The target is an Hpt domain-containing protein from Tabrizicola.

Target sequence: MQRIDPLPHRFDRDRFLRLIELVGPEMAPTLLAQLVADLGDCNRRMTAGCETADWALLRETSHDLIALGGSCGAMELQDLAQQLNSAAHEQDHGGLERLAPVVASQITALLALIRATPETGPVPW

Starting nanobody, numbered sequentially along the chain: QVQLQESGGGLVQPGGSLRLSCAASGTPRIILAMGWYRQAPGKERELVASIDFDGDTDYAESVEGRFTISRDNVKNTLYLQMNSLKPEDTAMYYCRDYGGRSWGQGTQVTVSS

Predicted complex (target, then binder):
Amino acid sequence: MQRIDPLPHRFDRDRFLRLIELVGPEMAPTLLAQLVADLGDCNRRMTAGCETADWALLRETSHDLIALGGSCGAMELQDLAQQLNSAAHEQDHGGLERLAPVVASQITALLALIRATPETGPVPW
Amino acid sequence: QVQLQESGGGLVQPGGSLRLSCAASGTPRIILAMGWYRQAPGKERELVASIDFDGDTDYAESVEGRFTISRDNVKNTLYLQMNSLKPEDTAMYYCRDYGGRSWGQGTQVTVSS
Repeated sequence: MQRIDPLPHRFDRDRFLRLIELVGPEMAPTLLAQLVADLGDCNRRMTAGCETADWALLRETSHDLIALGGSCGAMELQDLAQQLNSAAHEQDHGGLERLAPVVASQITALLALIRATPETGPVPW
Repeated sequence: QVQLQESGGGLVQPGGSLRLSCAASGTPRIILAMGWYRQAPGKERELVASIDFDGDTDYAESVEGRFTISRDNVKNTLYLQMNSLKPEDTAMYYCRDYGGRSWGQGTQVTVSS
């Protein structure tokens, strides 16, 4: 069994599997590919926003991460994205510097988990 | 990509009601979550309400109890029922599909005595 370290913190596996079930087996591959692309895009946008202090981009990106994290059952990512959104509204540079690496770490962990999710059959995690 | 079209805005007296619609089209995407935002002149766009694929909802405190968000996954349509409207609800209203980064063109709501 491959150890995925670190795993997403406070991951609600029932919520994630419920989402896959609701879209059905025909659409599950599309959903998984879409999640990978969307999360990767959010990570790139967060990085760009931090590098340029683009508060509007950070507010938009954090909203997307709140929705993606919540939908996937990544409850720590969702909470961190809410904090990132608040930091972006307050233009809090110190908060941004503290939060961005932790958010990126949770995105990376969630991507690894999604990529390890088979289109059909039982999950290995 | 997803294309969004808002409708249902207009002029209404305080205490009145409006129902906004947002039709999503042109997608092979699974729309996991959608929301309504509003922007008054000179203010930042603020989240009003959101709804996920399961139908779970969240509301801004300023509209809770007065506004109801809903979605029809068959028609790919998002709704915002706005009751007990106040002058401070005057704004351009936008819908958004999260993750897909789509915005609609907006629909104007004006509440005036």

All structures and changes in binding described here are predictions, not measurements.

The first round changes L to N at position 32, in the binder's CDR1, where the leucine rests against the target's L19, L31 and S71. The predicted consequence is far worse binding, and the starting sequence remains the working design. No reliable pose emerges, probably because a polar amide is a poor partner for two leucines.

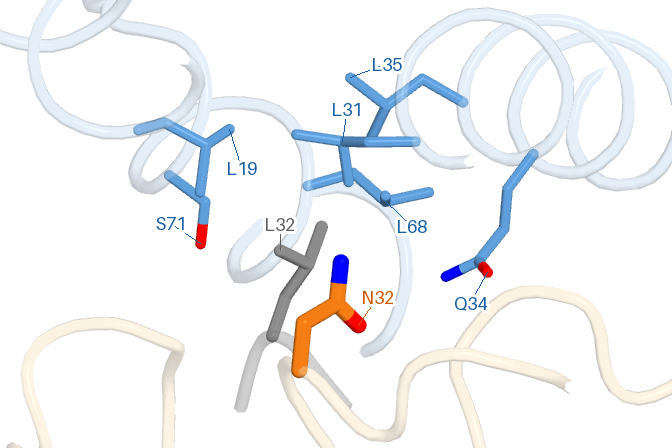
L to N at position 32 near target L19, L31 and S71, with the old side chain gray, the new one orange and target residues blue. Each close-up shows one of several predicted models, with close polar atoms joined by dashes; the description keeps to bonds found in a majority of the models.

Two CDR3 changes follow, R to K at position 96 and G to L at position 99. The arginine forms a salt bridge with target D64 and lies near R45, while the glycine grazes D38, D64 and L68. Together they produce weaker predicted binding. The new leucine meets target D64, A67 and L68, but the lysine finds no lasting partner, and framework links to target H63 and R59 disappear. Either change could be responsible.

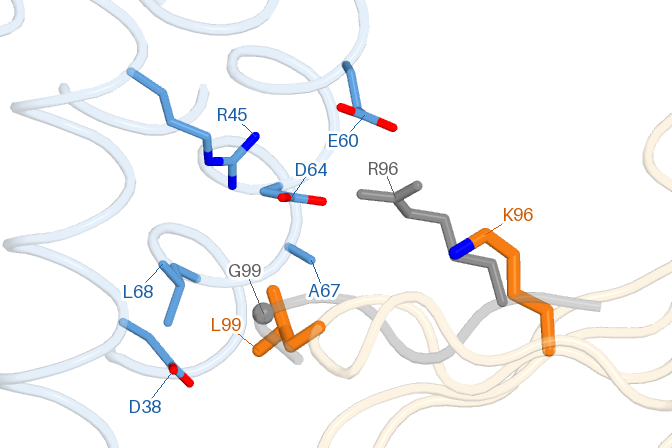
R to K at position 96 and G to L at position 99, with target D64, A67 and L68.

In CDR2, D to N at position 52 comes with F to I at position 53. The aspartate pairs with target R15, and the phenylalanine lies on L19 and L22. The variant is expected to bind about as well as the working design, which stays. The salt bridge goes and the isoleucine reaches only L22, suggesting that the lost contacts contribute little at this stage.

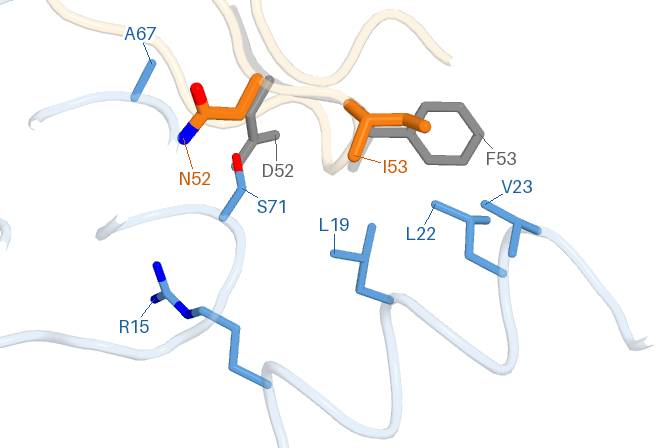
D to N at position 52 and F to I at position 53, with target R15, L19 and L22.

The next round changes F to W at position 53, again replacing the ring on target L19 and L22. This is predicted to improve binding greatly, and it enters the working design. Tryptophan keeps both leucines, adds target R15, R18 and S71, and hydrogen-bonds to the S71 backbone, while binder D54 gains a salt bridge with R18. The indole probably suits this site because it joins a broad nonpolar face to an NH donor.

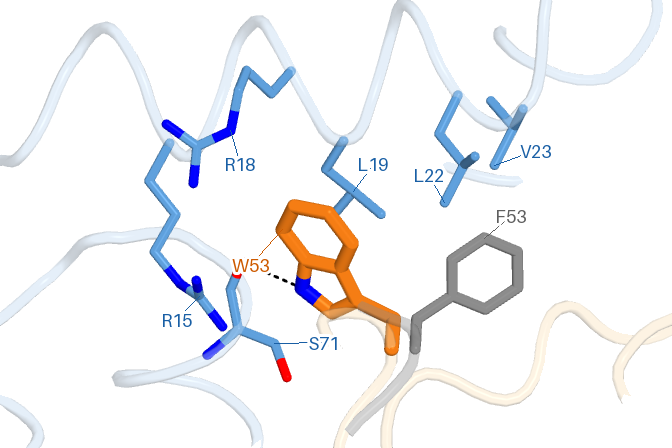
F to W at position 53, with target R15, R18, L19, L22 and S71.

G to D at position 99 replaces a glycine that only brushes target D38 and L68. In the prediction, binding worsens. The new carboxylate sits close to that of D38, so repulsion is the likely cause.

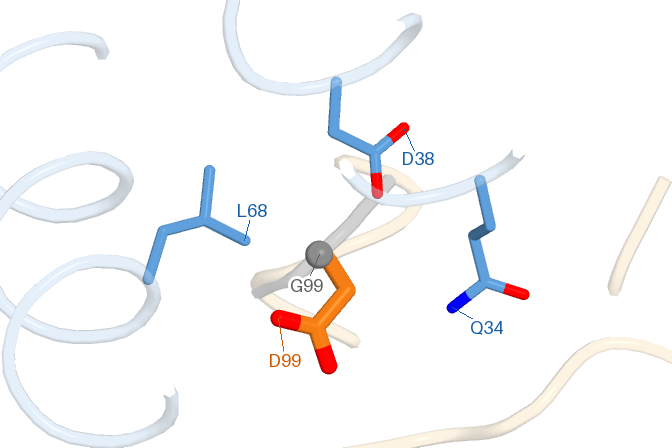
G to D at position 99, with target D38 and L68.

R to H at position 29 is paired with W to M at position 53. The CDR1 arginine lies along target Q34 and bridges to D38, while the tryptophan spans the patch from R15 to S71. The pair gives much weaker computed binding. Histidine hydrogen-bonds to Q34 but loses D38, methionine retains only L22, and binder D52 and D54 both release target R15. With two sites depleted, the cost cannot be divided between them.

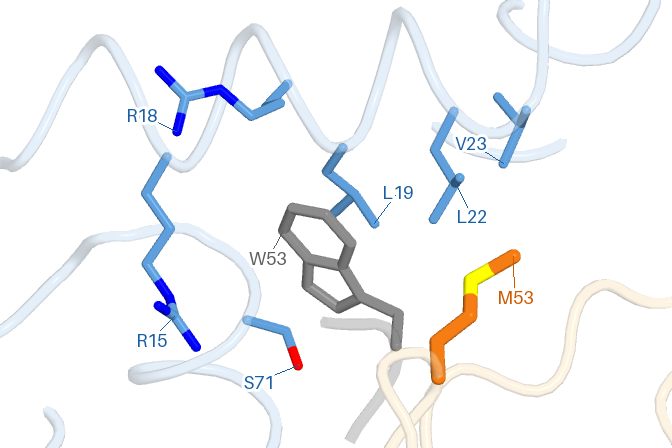
W to M at position 53, with target R15, R18, L19, L22 and S71.

CDR1 next receives P to D at position 28 and A to S at position 33. The proline has no lasting target contact, and the alanine skims target A67 and S71. This variant is expected to bind better than the working design, and both changes are kept. The aspartate just reaches target T30 and the serine's contacts stay light, but binder D52 now rests on target S71 and hydrogen-bonds to it. The benefit may be indirect, and neither change can claim it alone.

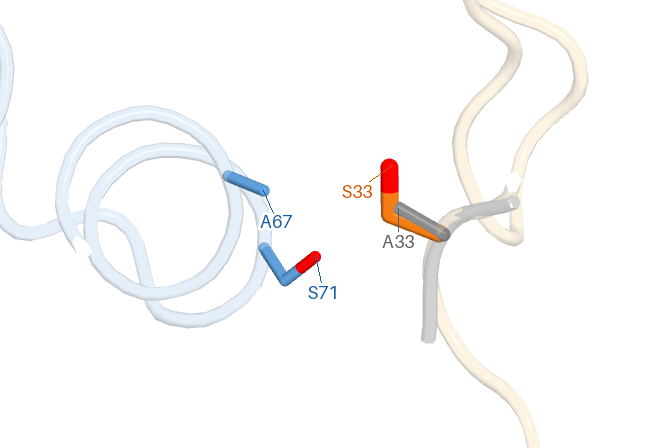
A to S at position 33, with target A67 and S71.

L to W at position 32 enlarges the side chain that sits on target L19, L31 and S71. The change is predicted to impair binding severely. Tryptophan adds target L35 and L68 and a hydrogen bond to D38, but the pose shifts, and the binder loses contacts with R15 and H63. The ring seems too large to fit without displacing the rest of the interface.

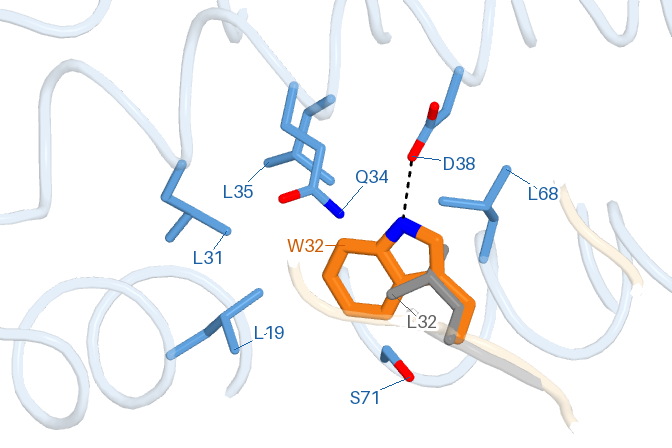
L to W at position 32, with the old binder laid onto the new pose beside target L19, L31, L35, D38 and L68.

R to H at position 96 accompanies G to W at position 99. The arginine by now bridges to both E60 and D64 of the target, and the glycine grazes D38. Modelled binding worsens sharply. Histidine holds neither acid, and although tryptophan reaches target L35, L68 and S71, binder L32 loses L31 and S71. Lost charge pairing and crowding of L32 are both plausible causes.

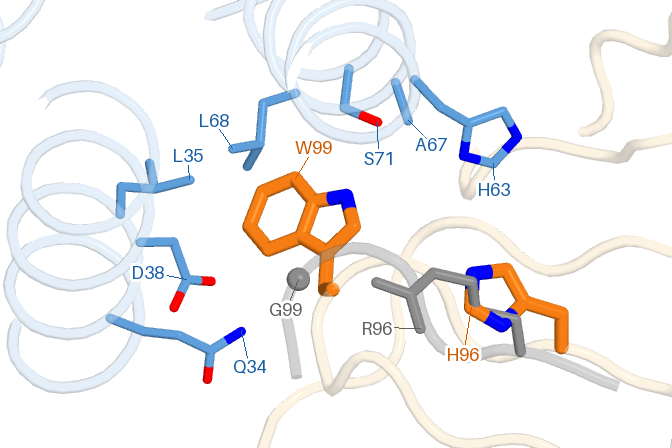
R to H at position 96 and G to W at position 99, with target L35, D38, L68 and S71.

W to L at position 53 replaces the indole that covers target R15, R18, L19, L22 and S71. The result is far weaker predicted binding. Leucine only brushes target L19 and V23, and the neighboring binder D52 loses its bonds to R15 and S71. Hydrophobic character alone appears insufficient here.

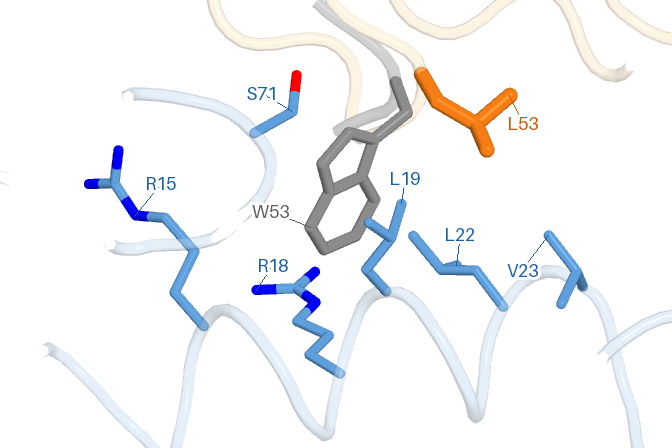
W to L at position 53, with target R15, L19, V23 and S71.

W to Y at position 53 puts a phenol in place of the same indole and its hydrogen bond to target S71. The variant is expected to bind less well than the working design. Tyrosine covers target L19, L22 and V23, but both it and binder D52 lack contact with S71. Its hydroxyl apparently cannot stand in for the indole NH.

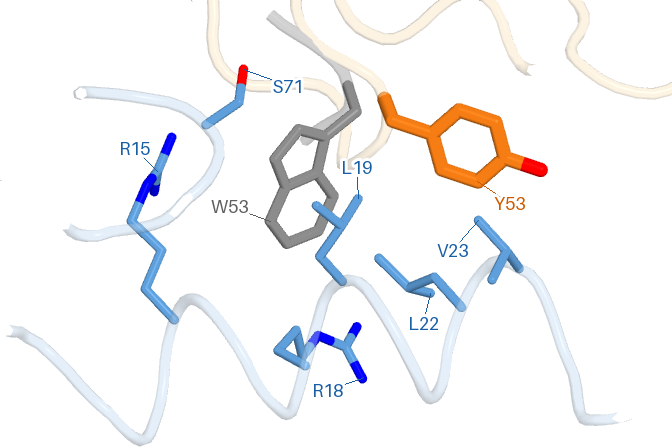
W to Y at position 53, with target L19, L22, V23 and S71.

G to D at position 99 returns in the updated working design, where the glycine lightly touches target D38. The change is again predicted to impair binding. The two aspartates lie close together as before, which supports repulsion as the explanation.

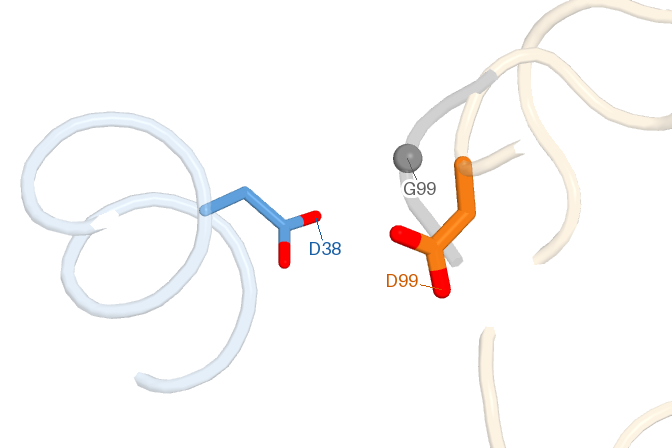
G to D at position 99, with target D38.

W to E at position 53 puts an acid where the ring meets target R15, R18, L19, L22 and S71. Computed binding worsens greatly, and no dependable pose is found. The arginines might seem to invite a carboxylate, but glutamate probably cannot cover the leucines beside them.

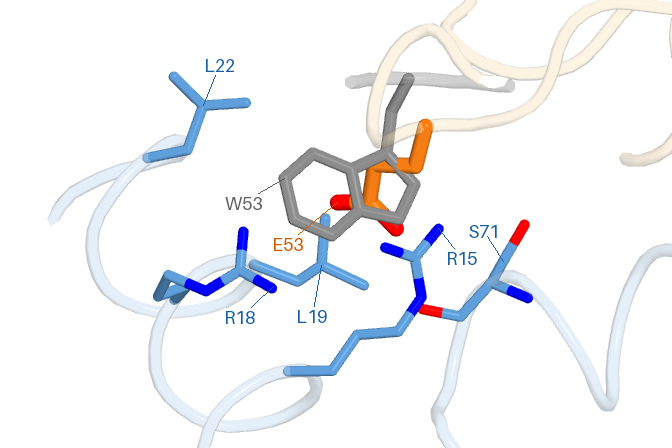
W to E at position 53, with the variant laid onto the earlier pose beside target R15, R18, L19 and L22.

S to N at position 33 alters a residue in faint contact with target A67 and S71. It leaves predicted binding essentially unaltered, and the serine stays. Asparagine settles against A67, while binder Y37 loses its hydrogen bond to target H63, so gain and loss may cancel.

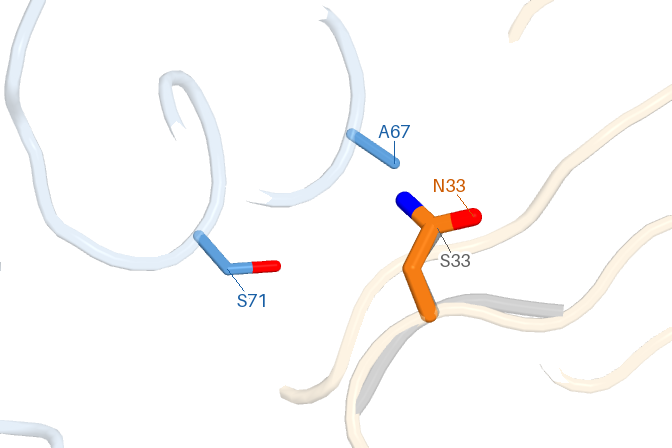
S to N at position 33, with target A67 and S71.

W to F at position 53 restores the original ring in place of the indole bonded to target S71. This variant is expected to bind far worse than the working design. Phenylalanine lies on target L19, L22 and V23, and binder D52 loses S71, while binder D56 replaces D54 as a partner of target R15. The result mirrors the earlier gain and again points to the indole's reach and hydrogen bond.

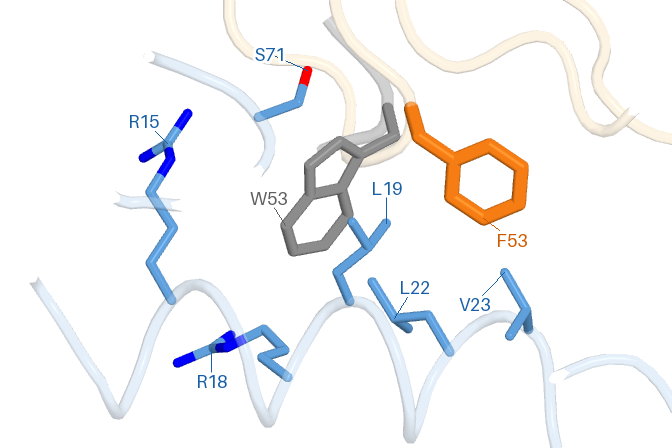
W to F at position 53, with target L19, L22, V23 and S71.

R to W at position 29 comes with R to H at position 96. The first arginine bridges to target D38, the second to E60 and D64. The pair is predicted to impair binding. Tryptophan lies against target Q34 and D38, and histidine hydrogen-bonds to D64. These contacts seem not to repay the lost salt bridges, though the share of each change is unknown.

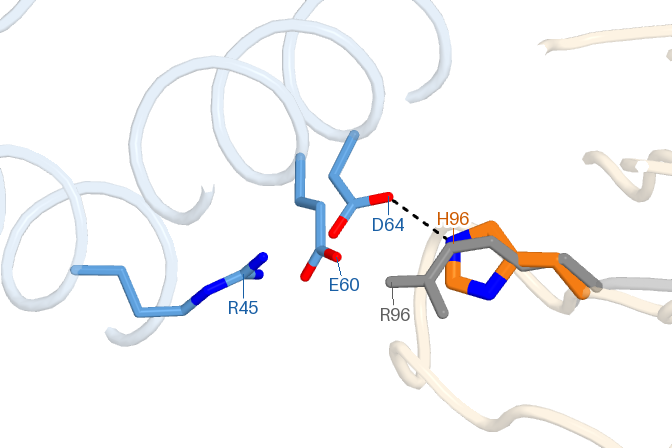
R to H at position 96, with target E60 and D64.

R to Y at position 29 is combined with D to N at position 52. The arginine contacts target Q34 and D38, and the aspartate binds R15 and S71. Modelled binding worsens. Tyrosine hydrogen-bonds to D38 and asparagine to S71, but both salt bridges are gone. That loss may outweigh the new contacts of binder Y98 with target L35 and L68.

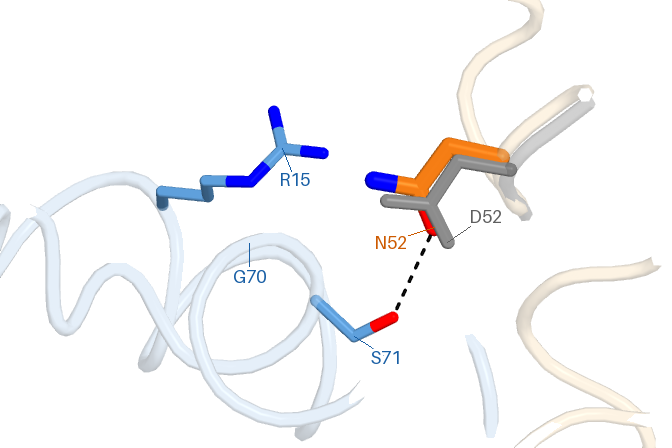
D to N at position 52, with target R15 and S71.

I to Q at position 30 alters a CDR1 residue nestled among target V23, M27, T30 and L31, with its backbone hydrogen-bonded to Q34. The change yields much weaker predicted binding. No reliable pose remains, probably because an amide is ill suited to this largely nonpolar patch.

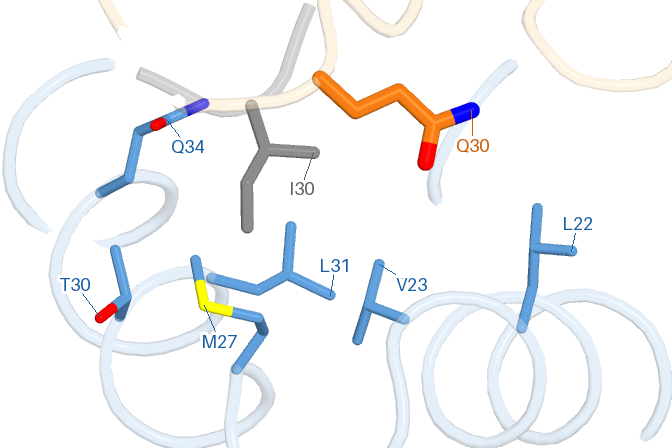
I to Q at position 30, with the variant laid onto the earlier pose beside target V23, M27, T30 and L31.

Y to F at position 98 removes the hydroxyl from a CDR3 ring resting on target A67. The variant is expected to bind better than the working design and replaces it. Phenylalanine keeps A67 and adds target H63, which binder L47 now also meets. The backbone of binder G99 hydrogen-bonds to target D64, and binder W103 settles on E60. Shedding the hydroxyl may let the loop sit closer to this helix.

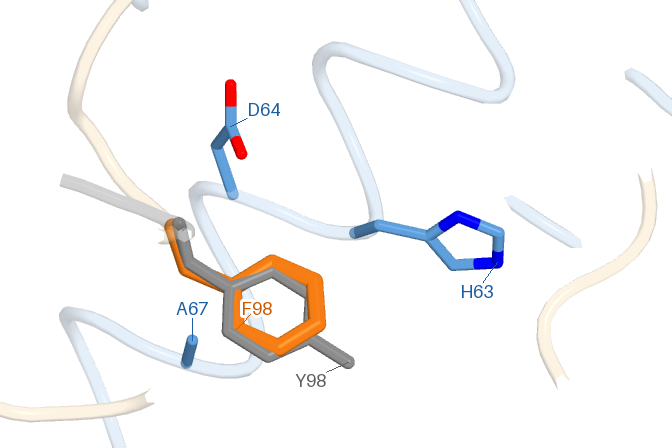
Y to F at position 98, with target H63, D64 and A67.

This is the best design overall, predicted to bind far better than the start, with a confidently modelled interface. It carries D28, S33, W53 and F98.

Final sequence: QVQLQESGGGLVQPGGSLRLSCAASGTDRIILSMGWYRQAPGKERELVASIDWDGDTDYAESVEGRFTISRDNVKNTLYLQMNSLKPEDTAMYYCRDFGGRSWGQGTQVTVSS

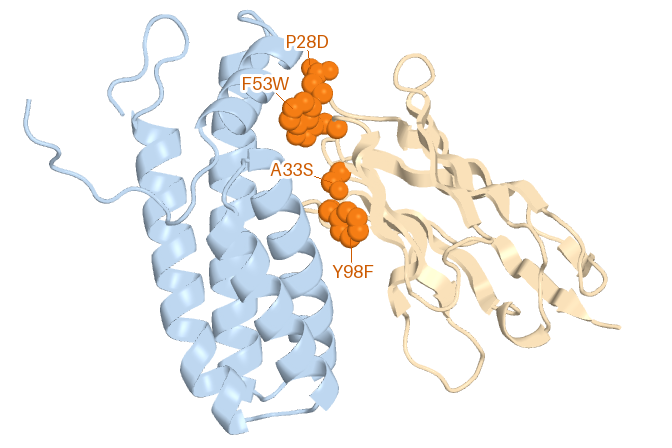
The final complex, with the target pale blue, the binder pale orange and the side chains that differ from the start as orange spheres.

Against this target, the predictions favor closely fitted nonpolar side chains flanked by complementary charges. Binder I30 and L32 cover the patch formed by target L19, M27 and L31. Position 53 does best with tryptophan, which spans target R15, R18, L19 and L22 and hydrogen-bonds to the S71 backbone. Position 98 prefers phenylalanine to tyrosine against target H63 and A67.

Around this core, the favored design pairs binder R29 with target D38, binder R96 with target E60 and D64, and binder D52 with target R15, although changes at these positions were never tested singly. Binder D28 and S33 help as a pair, and glycine remains the best residue tried at position 99. The predictions argue against polar amides at positions 30 and 32, a bulky ring at 32, smaller or acidic side chains at 53, and an acid at 99 beside the target's D38.